The target is a globin family protein from Alphaproteobacteria. The site considered here is built mostly from helices, with a few loop residues, and mixes nonpolar, polar and charged side chains.

The target's sequence is: MQREQIILVQDTWQHVLPIAEVAADLFYERLFEIDPNVKALFENADLSAQKGKLLQMLAATIADLHAPATLFRDLEELGHRHATYGVQPEHYDLVGKALLWTLEKGLADIWSIEVREAWAAAYGLIAQKMLKGAARAEMGDDYVQAYRNGLR

The starting design, a 77-residue minibinder, is: IFFFDLDEDFADRFLRLLRRRARYARRRGYPFPDPDDFYDAFRRGDNRRFLRYLRDFIVTTRRYYEDDPEFREFLRR

This is the structural model for those sequences.
């Protein structure tokens, strides 16, 4: 990610914070709309508690984009844990689509092609590191490129 | 991202990172958000305070990243 993209993600994230609980609701609603079969991965989860953890994890990750070395190790460990929940590589694509849709709705008039590209790059990096931790997947660079270019 | 089991191990590692940066900020004589507020907000499930802490962390880190070459070098370590 370029420095300008990191700043843009952090700046637009500040506009999401006042509505973060609504944004978390929209995210899961969209995710289950895109692929209802994903609900099985939450079968034993308290979804209300998961929304709070989503906000904490996303906020912590965004906050540390300036110094990514420690962040990358934490993301790899997080990806390893998600694999134990049965998360597959294709699920990260669904998450990316749901996230960008949610941000488009939440950011409204602030949403632009530059904002979209910055968030797609940030998510692509997160997904790449988590996939590396989960399965040492050979798809990491392809995922980053796809999320940057192709999430419509 | 969507299967959040944010555990105490993650929070402890992030807290250690925050404490390291807070010590650097104190040596340089500039304000930095209190890392113990992060830990307390996490332990209590206080999402609003947790998010406010991270907002202040972003603002502070970016401000000094722009203005302090020594801080930029510290962040690369």
């Amino acid at each position: 990610m370029q420095r300008e993209q990191i700043i843009l993600v952090q700046d637009t994230w500040q506009h999401v914070l006042p509505i973060a609980e609504v944004a978390a609701d929209l995210f899961y609603e969209r995710l289950f709309e895109i692929d209802p079969n994903v609900k099985a991965l939450f079968e034993n989860a308290d979804l209300s508690a998961q929304k709070g953890k989503l906000l904490q994890m996303l906020a912590a990750t965004i906050a540390d984009l300036h110094a990514p070395a420690t962040l990358f190790r934490d993301l790899e460990e997080l990806g390893h844990r998600h694999a134990t929940y049965g998360v597959q590589p294709e699920h990260y694509d669904l998450v990316g689509k749901a996230l960008l849709w949610t941000l488009e709705k939440g950011l409204a008039d602030i949403w632009s092609i530059e904002v979209r590209e910055a968030w797609a790059a940030a998510y692509g990096l997160i997904a790449q590191k988590m996939l590396k931790g989960a399965a040492r997947a050979e798809m990491g660079d392809d995922y980053v490129q796809a999320y940057r270019n192709g999430l419509r | 991202i969507f299967f959040f089991d944010l555990d105490e191990d993650f929070a402890d590692r992030f807290l250690r990172l925050l404490r390291r940066r807070a010590r650097y900020a104190r040596r340089r004589g500039y304000p930095f958000p209190d890392p113990d507020d992060f830990y307390d907000a996490f332990r209590r499930g206080d999402n609003r305070r947790f998010l406010r802490y991270l907002r202040d962390f972003i603002v502070t880190t970016r401000r000094y990243y722009e203005d302090d070459p020594e801080f930029r070098e510290f962040l690369r370590r």

Nothing here is measured: every structure and outcome comes from a structure prediction model. Each mutant carries one or more substitutions in the binder and is compared with the parent sequence, meaning the best design up to that point.

Is the Arg62→Phe mutant predicted to bind the target more tightly or more loosely than the parent sequence? More loosely. The substitution replaces a flexible, positive side chain on the binder's third helix with an aromatic ring. Neither the starting design nor the mutant can be placed on the target with confidence, so contacts cannot explain the decline.

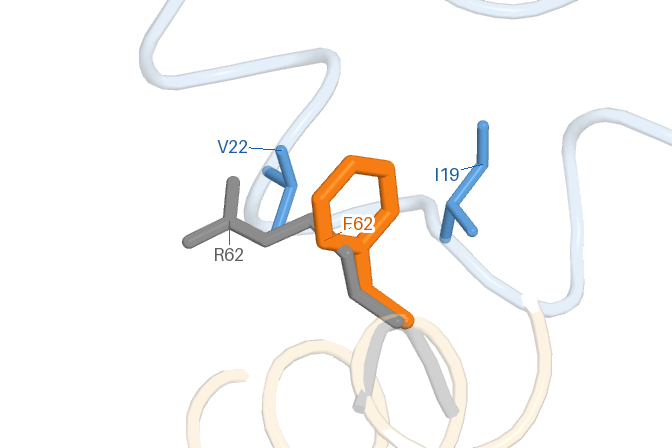
Arg62→Phe near target Ile19 and Val22, with the old binder laid onto the new pose; in the close-ups the old side chain is gray, the new one orange and the target's residues blue. Each close-up shows one of several predicted models, with close polar atoms joined by dashes; the discussion ignores those that don't recur across predictions.

What is the predicted binding consequence of Arg13→Tyr? None. This position on the binder's first helix trades its charge for a ring bearing a hydroxyl. The binder's placement is uncertain before and after, so there is no interaction to interpret.

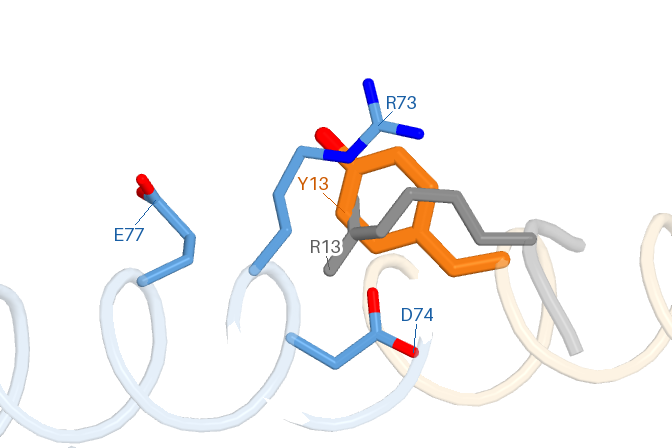
Arg13→Tyr with target Arg73, Asp74 and Glu77.

Does Leu51→Asp make the binder stick better to the target? No, predicted binding stays roughly where it was. In the mutant, Asp51 on the third helix lies against the target's Leu17, whereas the parent sequence has no reliable pose. A carboxylate is a poor partner for a hydrocarbon side chain, which may be why the contact brings no gain.

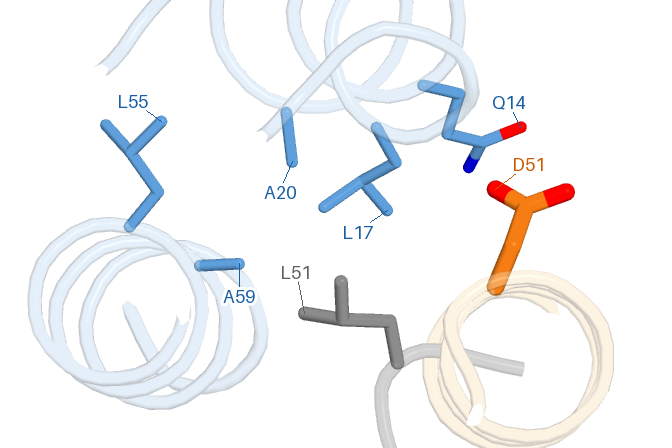
Leu51→Asp with target Gln14, Leu17, Ala20, Leu55 and Ala59.

Does Ile1→Phe do anything to binding at all? Not really; it is predicted to be neutral. The first residue of the binder's N-terminal loop stays hydrophobic but becomes larger and aromatic. Neither version settles into a dependable position on the target.

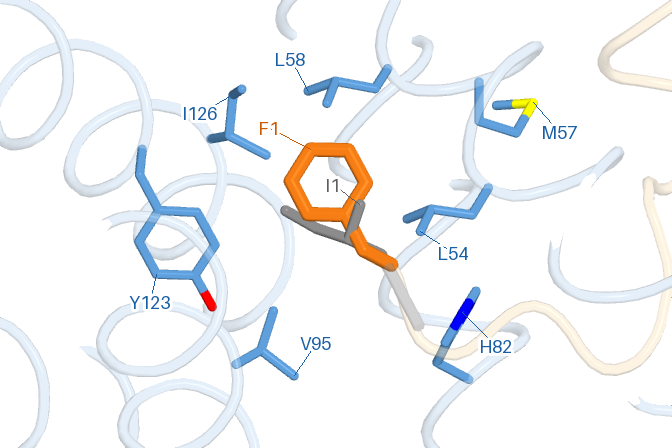
Ile1→Phe with target residues including Leu54, Met57, His82 and Tyr123.

Does the binder bind the target better with Leu17→Phe? No, it is predicted to bind worse. The substitution adds hydrophobic bulk to the binder's first helix. With both poses unresolved, the loss cannot be traced to any particular target residue.

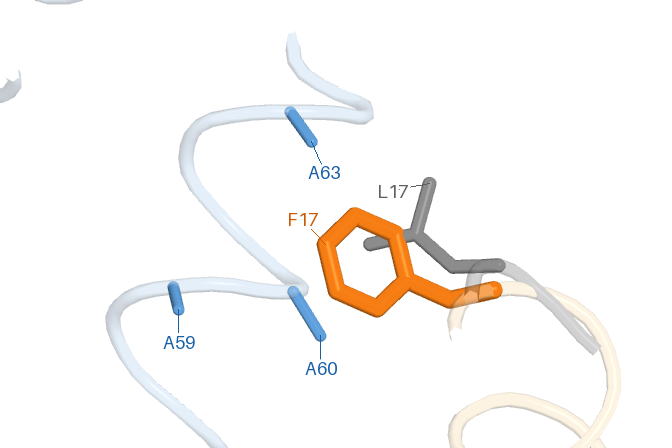
Leu17→Phe near target Ala59, Ala60 and Ala63, with the old binder laid onto the new pose.

Would Phe3→Ser tighten or loosen binding? Neither; the mutant is predicted to bind about as well. A large ring in the N-terminal loop gives way to a small polar group. Since the model cannot place either binder reliably, this says little about what the ring might do in a settled complex.

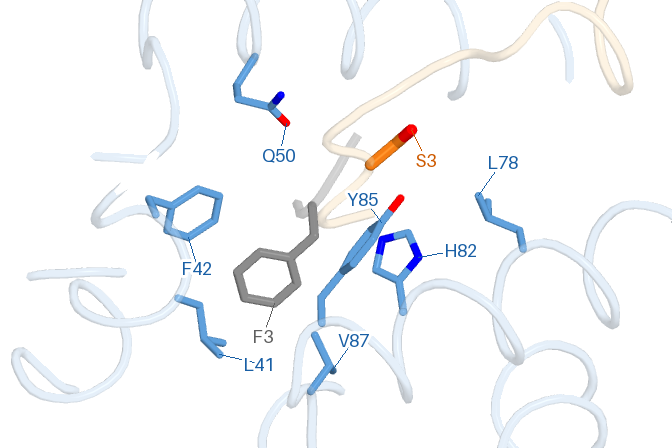
Phe3→Ser with target residues including Leu41, Phe42, His82 and Val87.

What verdict describes the predicted effect of Arg76→Gln? Improvement, and a large one. The previously unplaced binder now takes up a defined pose, with Gln76 on its fourth helix hydrogen bonding to the backbone of the target's His66. A neutral amide suits an exposed loop backbone, and shedding a positive charge may also help, although one bond hardly accounts for so large a shift. This mutant becomes the parent sequence.

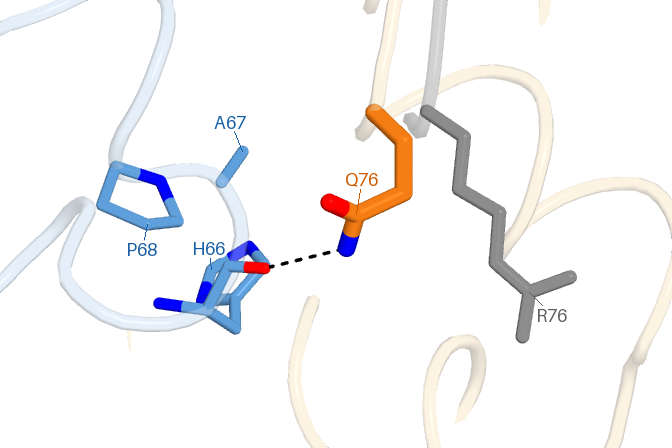
Arg76→Gln with target His66, Ala67 and Pro68.

Does Thr61→Gln help the binder hold on to the target? No, it makes predicted binding far worse. Thr61, on the third helix, only grazes the target's His66, yet with glutamine there the confident pose disappears. Perhaps the longer side chain does not fit where the compact threonine does. A residue with little direct contact can still matter greatly.

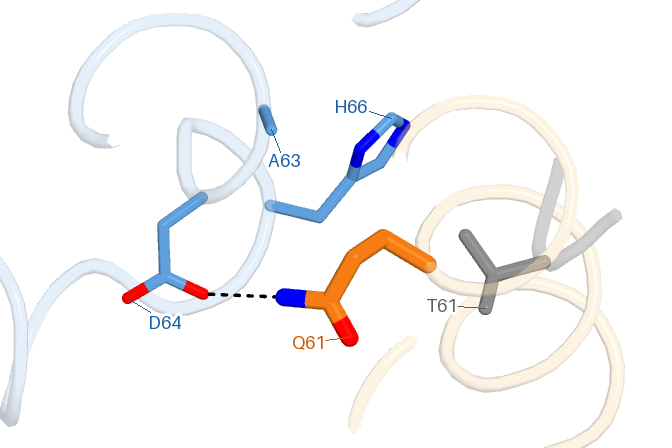
Thr61→Gln with target Ala63, Asp64 and His66.

Do Arg21→Lys, Glu66→Tyr and Arg77→Leu together do anything to binding? Yes, they are predicted to weaken it greatly. On the first helix, Lys21 keeps arginine's salt bridge with the target's Asp64. On the third, Tyr66 extends glutamate's contact with target Arg3 to Ile7 and His66, while the terminal Leu77 loses arginine's faint touch on target Thr70.

Elsewhere, binder Phe3 and Phe14 gain packing on target Val87 and Ala60, respectively. However, binder Phe4 leaves target Lys53, binder Phe10 leaves Ala60, and binder Arg48 loses its salt bridge with target Glu21. The interface shifts in several places, and no single substitution can be blamed.

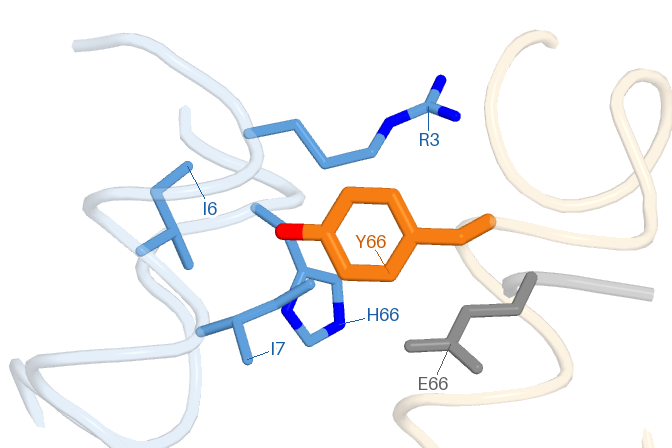
Glu66→Tyr with target Arg3, Ile6, Ile7 and His66.

Is binding better with Asn47→Leu? Yes, the prediction is better. Asn47, on the third helix, hydrogen bonds to the target's Gln56, whereas leucine packs against Gly52, Leu55 and Gln56. Glycine leaves room on the target's helix and Leu55 offers a nonpolar partner, so covering this patch is probably worth more than an exposed hydrogen bond. The gain comes even though binder Phe4 loses contact with target Lys53, and Leu47 is carried forward.

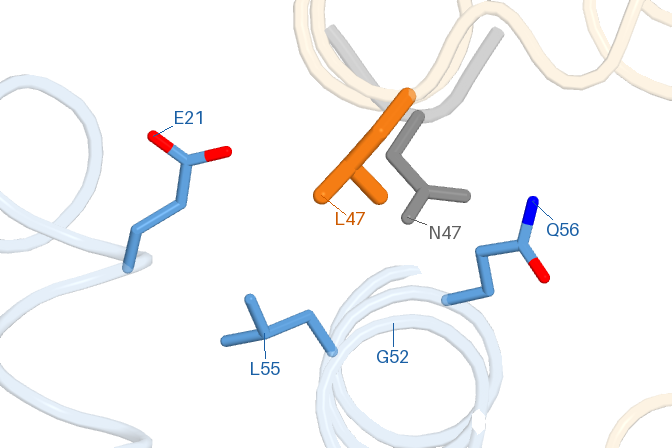
Asn47→Leu with target Glu21, Gly52, Leu55 and Gln56.

Does the Phe2→Leu mutant bind more tightly or more loosely than the parent sequence? Neither, according to the prediction. Phe2, in the N-terminal loop, sits among the target's Leu31, Val38, Leu41, Phe42, His82, Val87 and Val95, while leucine merely brushes Tyr28 and His82. Binder Phe4 gains a backbone hydrogen bond to target His82, suggesting that the loop rearranges to compensate. Extensive contact does not make a residue indispensable.

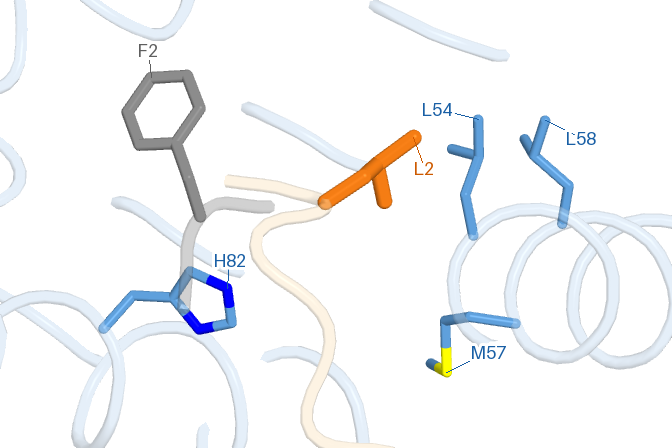
Phe2→Leu with target Leu54, Met57, Leu58 and His82, the old binder laid onto the new pose.

What effect is expected from Phe3→Met? None. Phe3 packs against the target's His91, Tyr92 and Val95 and makes backbone hydrogen bonds to Gln50 and His82. Methionine only skims target Leu78 and His82, and binder Asp5 loses a salt bridge with target Lys53. These losses do not explain the unchanged outcome, though the loop may have several comparable ways to sit.

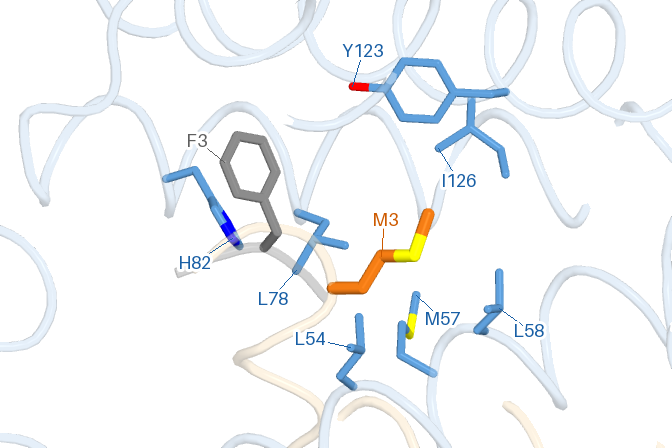
Phe3→Met with target residues including Met57, Leu78, His82 and Tyr123.

Does Tyr65→Phe make the binder stick better? No, it makes predicted binding worse. Tyr65, on the third helix, rests on the target's His66, but phenylalanine keeps no steady contact, and binder Arg62 loses its hydrogen bond to target Gln10. The two rings differ only by a hydroxyl, so that group probably helps seat this end of the helix against a polar part of the target.

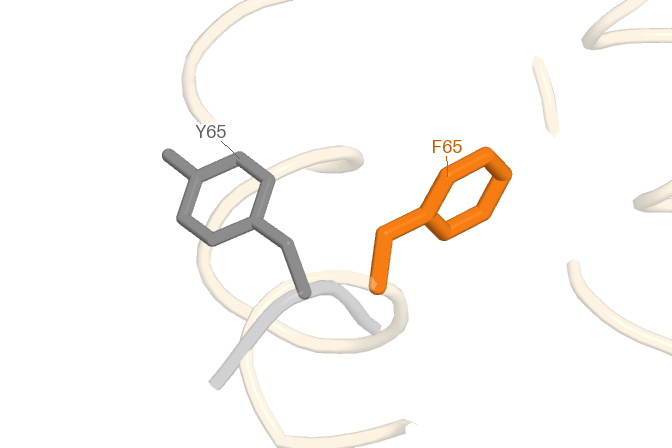
Tyr65→Phe, with the old binder laid onto the new pose and no target residue close enough to draw.

Has Leu17→Asp any effect on binding? Yes, it is predicted to strengthen it. Leucine packs on the target's Thr70, which aspartate scarcely reaches. Meanwhile binder Phe4 gains target Val95 as Phe2 gives it up, and binder Phe14 gains target Asp64 while Phe10 leaves target Ala60. Given the earlier decline with phenylalanine here, a small polar residue may suit this position better than hydrophobic bulk, perhaps by letting the first helix settle differently. Asp17 joins the parent sequence.

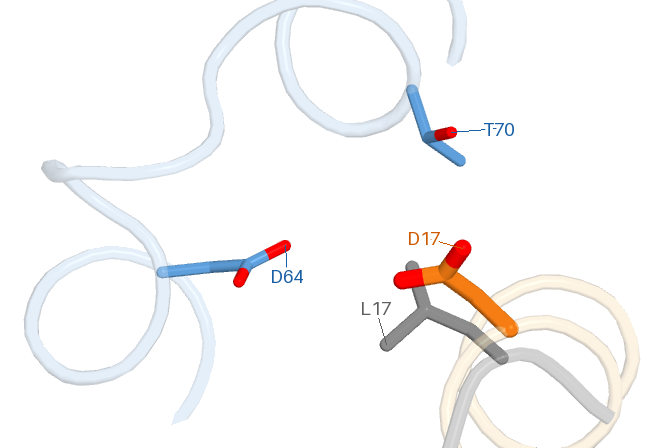
Leu17→Asp with target Asp64 and Thr70.

Does the binder do better with Phe2→Ala, Leu54→Met and Ile58→Gln combined? Yes, it is predicted to bind better. Ala2 gives up phenylalanine's packing on target Leu41 and Phe42 and its backbone hydrogen bond to His82, keeping only light contacts. On the third helix, Met54 retains target Ala59 and Ala60 but loses Ala63. Gln58 preserves isoleucine's packing on target Gln10 and Ala63 while adding hydrogen bonds to Gln14 and the backbone of Gln10.

Binder Asp5 now makes a backbone hydrogen bond to target His82, binder Phe3 exchanges target Tyr92 for Leu31, and binder Phe10 reaches target Leu78. The salt bridge between binder Arg48 and target Glu21 is lost. An amide is a plausible match for the target's glutamines, but the credit cannot be divided among the substitutions. All three are carried forward.

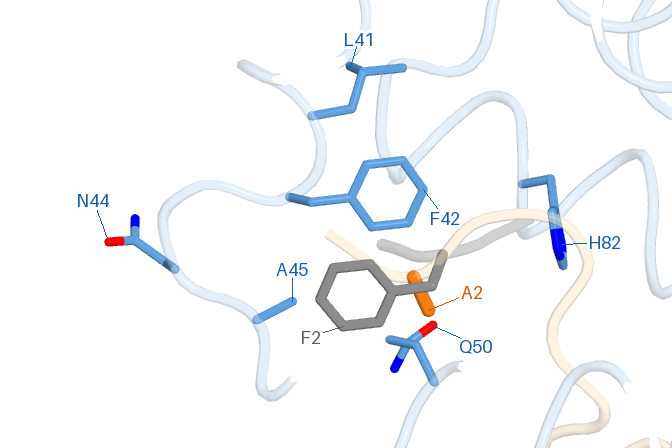
Phe2→Ala with target residues including Leu41, Phe42, Gln50 and His82.

Would Phe14→Trp, Phe42→Met and Phe50→Val together make binding tighter or looser? Far looser, the model predicts. Trp14, on the first helix, keeps the target's Ala60 but loses Asp64. Met42, on the second, turns a glancing contact with target Gln56 into packing, and Val50, on the third, still touches that same residue.

Binder Arg13 moves away from the like charge of target Arg73 and pairs with Asp74, and binder Tyr65 gains a hydrogen bond to the backbone of target His66. Against that, binder Phe3 and Phe10 lose target Leu31 and Leu78, respectively. Replacing three phenylalanines may disturb the binder's own core as well as its hydrophobic fit, but their separate effects are unknown.

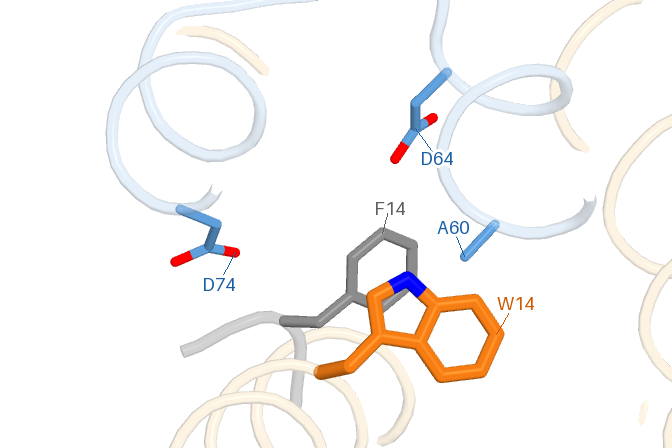
Phe14→Trp with target Ala60, Asp64 and Asp74.

What verdict sums up the predicted change with Glu66→Asp? None. Glutamate lightly touches the target's Arg3 and Ile7, while the shorter aspartate forms a salt bridge with Arg3. Binder Ile1 also gains target Gly86, but binder Phe14 leaves target Ala60 and binder Arg21 loses its hydrogen bond to target Thr70. The gains and losses may simply cancel.

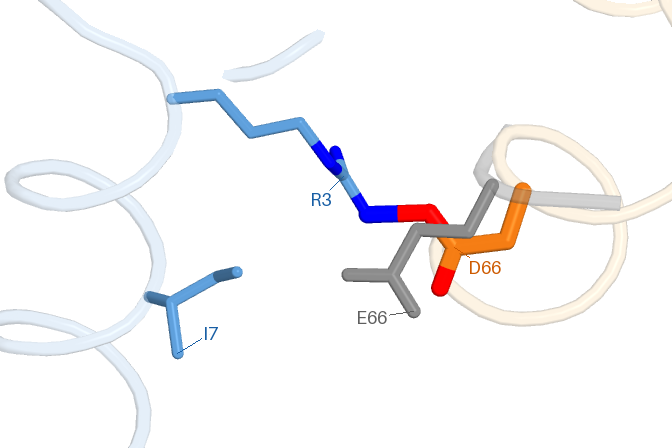
Glu66→Asp with target Arg3 and Ile7.

Does Arg77→Gln improve the binder's grip on the target? No, predicted binding stays about the same. Both side chains only graze the target's Ala69, and binder Phe4 loses contact with target Leu54. The charge on this terminal residue appears to matter little, unlike the change from arginine to glutamine next door.

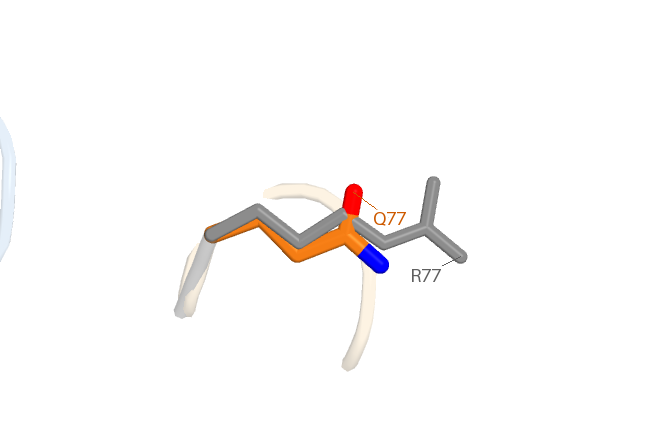
Arg77→Gln, with no target residue close enough to draw.

The best design overall carries Phe2→Ala, Leu17→Asp, Asn47→Leu, Leu54→Met, Ile58→Gln and Arg76→Gln. It has a confidently modelled interface and is predicted to bind far better than the start.

Its sequence is: IAFFDLDEDFADRFLRDLRRRARYARRRGYPFPDPDDFYDAFRRGDLRRFLRYMRDFQVTTRRYYEDDPEFREFLQR

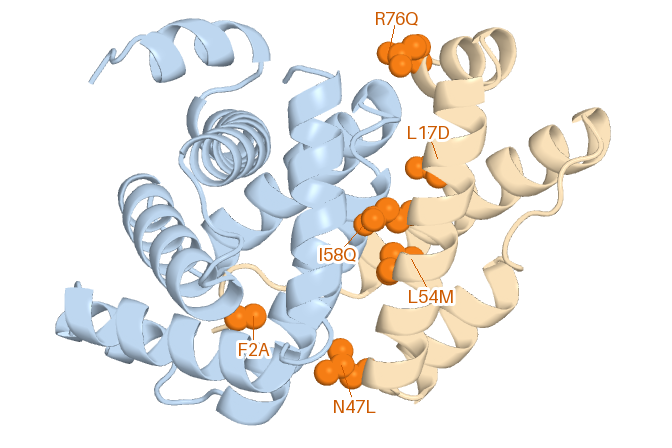
The whole final complex, with the target pale blue, the binder pale orange and the side chains that differ from the start shown as orange spheres.

The predictions favor a binder whose N-terminal loop supplies hydrophobic side chains to the target's nonpolar residues. In the best design, Phe3 meets target Leu31, Leu41, Phe42 and Val95, and Phe4 meets target Leu54, Met57, Tyr123, Ile126 and Met130, with backbone hydrogen bonds securing the loop to target His82. This loop tolerates some variation, and position 2 need not be large.

On the first helix, the modelled interface uses aromatic rings at binder positions 10 and 14, against target Leu78 and Ala60. Charges complete it: binder Asp7, Asp17 and Arg21 pair with target Arg81, Arg73 and Asp64, respectively. On the third helix, the predictions favor leucine at 47 over the target's Gly52 and Leu55, followed by nonpolar residues at 50, 54 and 57. Farther along, the target turns polar, with its Gln10, Asp11 and Gln14 met by binder Gln58 and Arg62. Compact Thr61, hydroxyl-bearing Tyr65 and neutral Gln76 are favored near the target's loop from His66 to Pro68.

The predictions argue against glutamine at binder position 61, phenylalanine at 65 and, less certainly, phenylalanine at 17 or 62. They also disfavor both the combined replacement of Phe14, Phe42 and Phe50 and that of Arg21, Glu66 and Arg77 in the forms tried, even though each brings new contacts.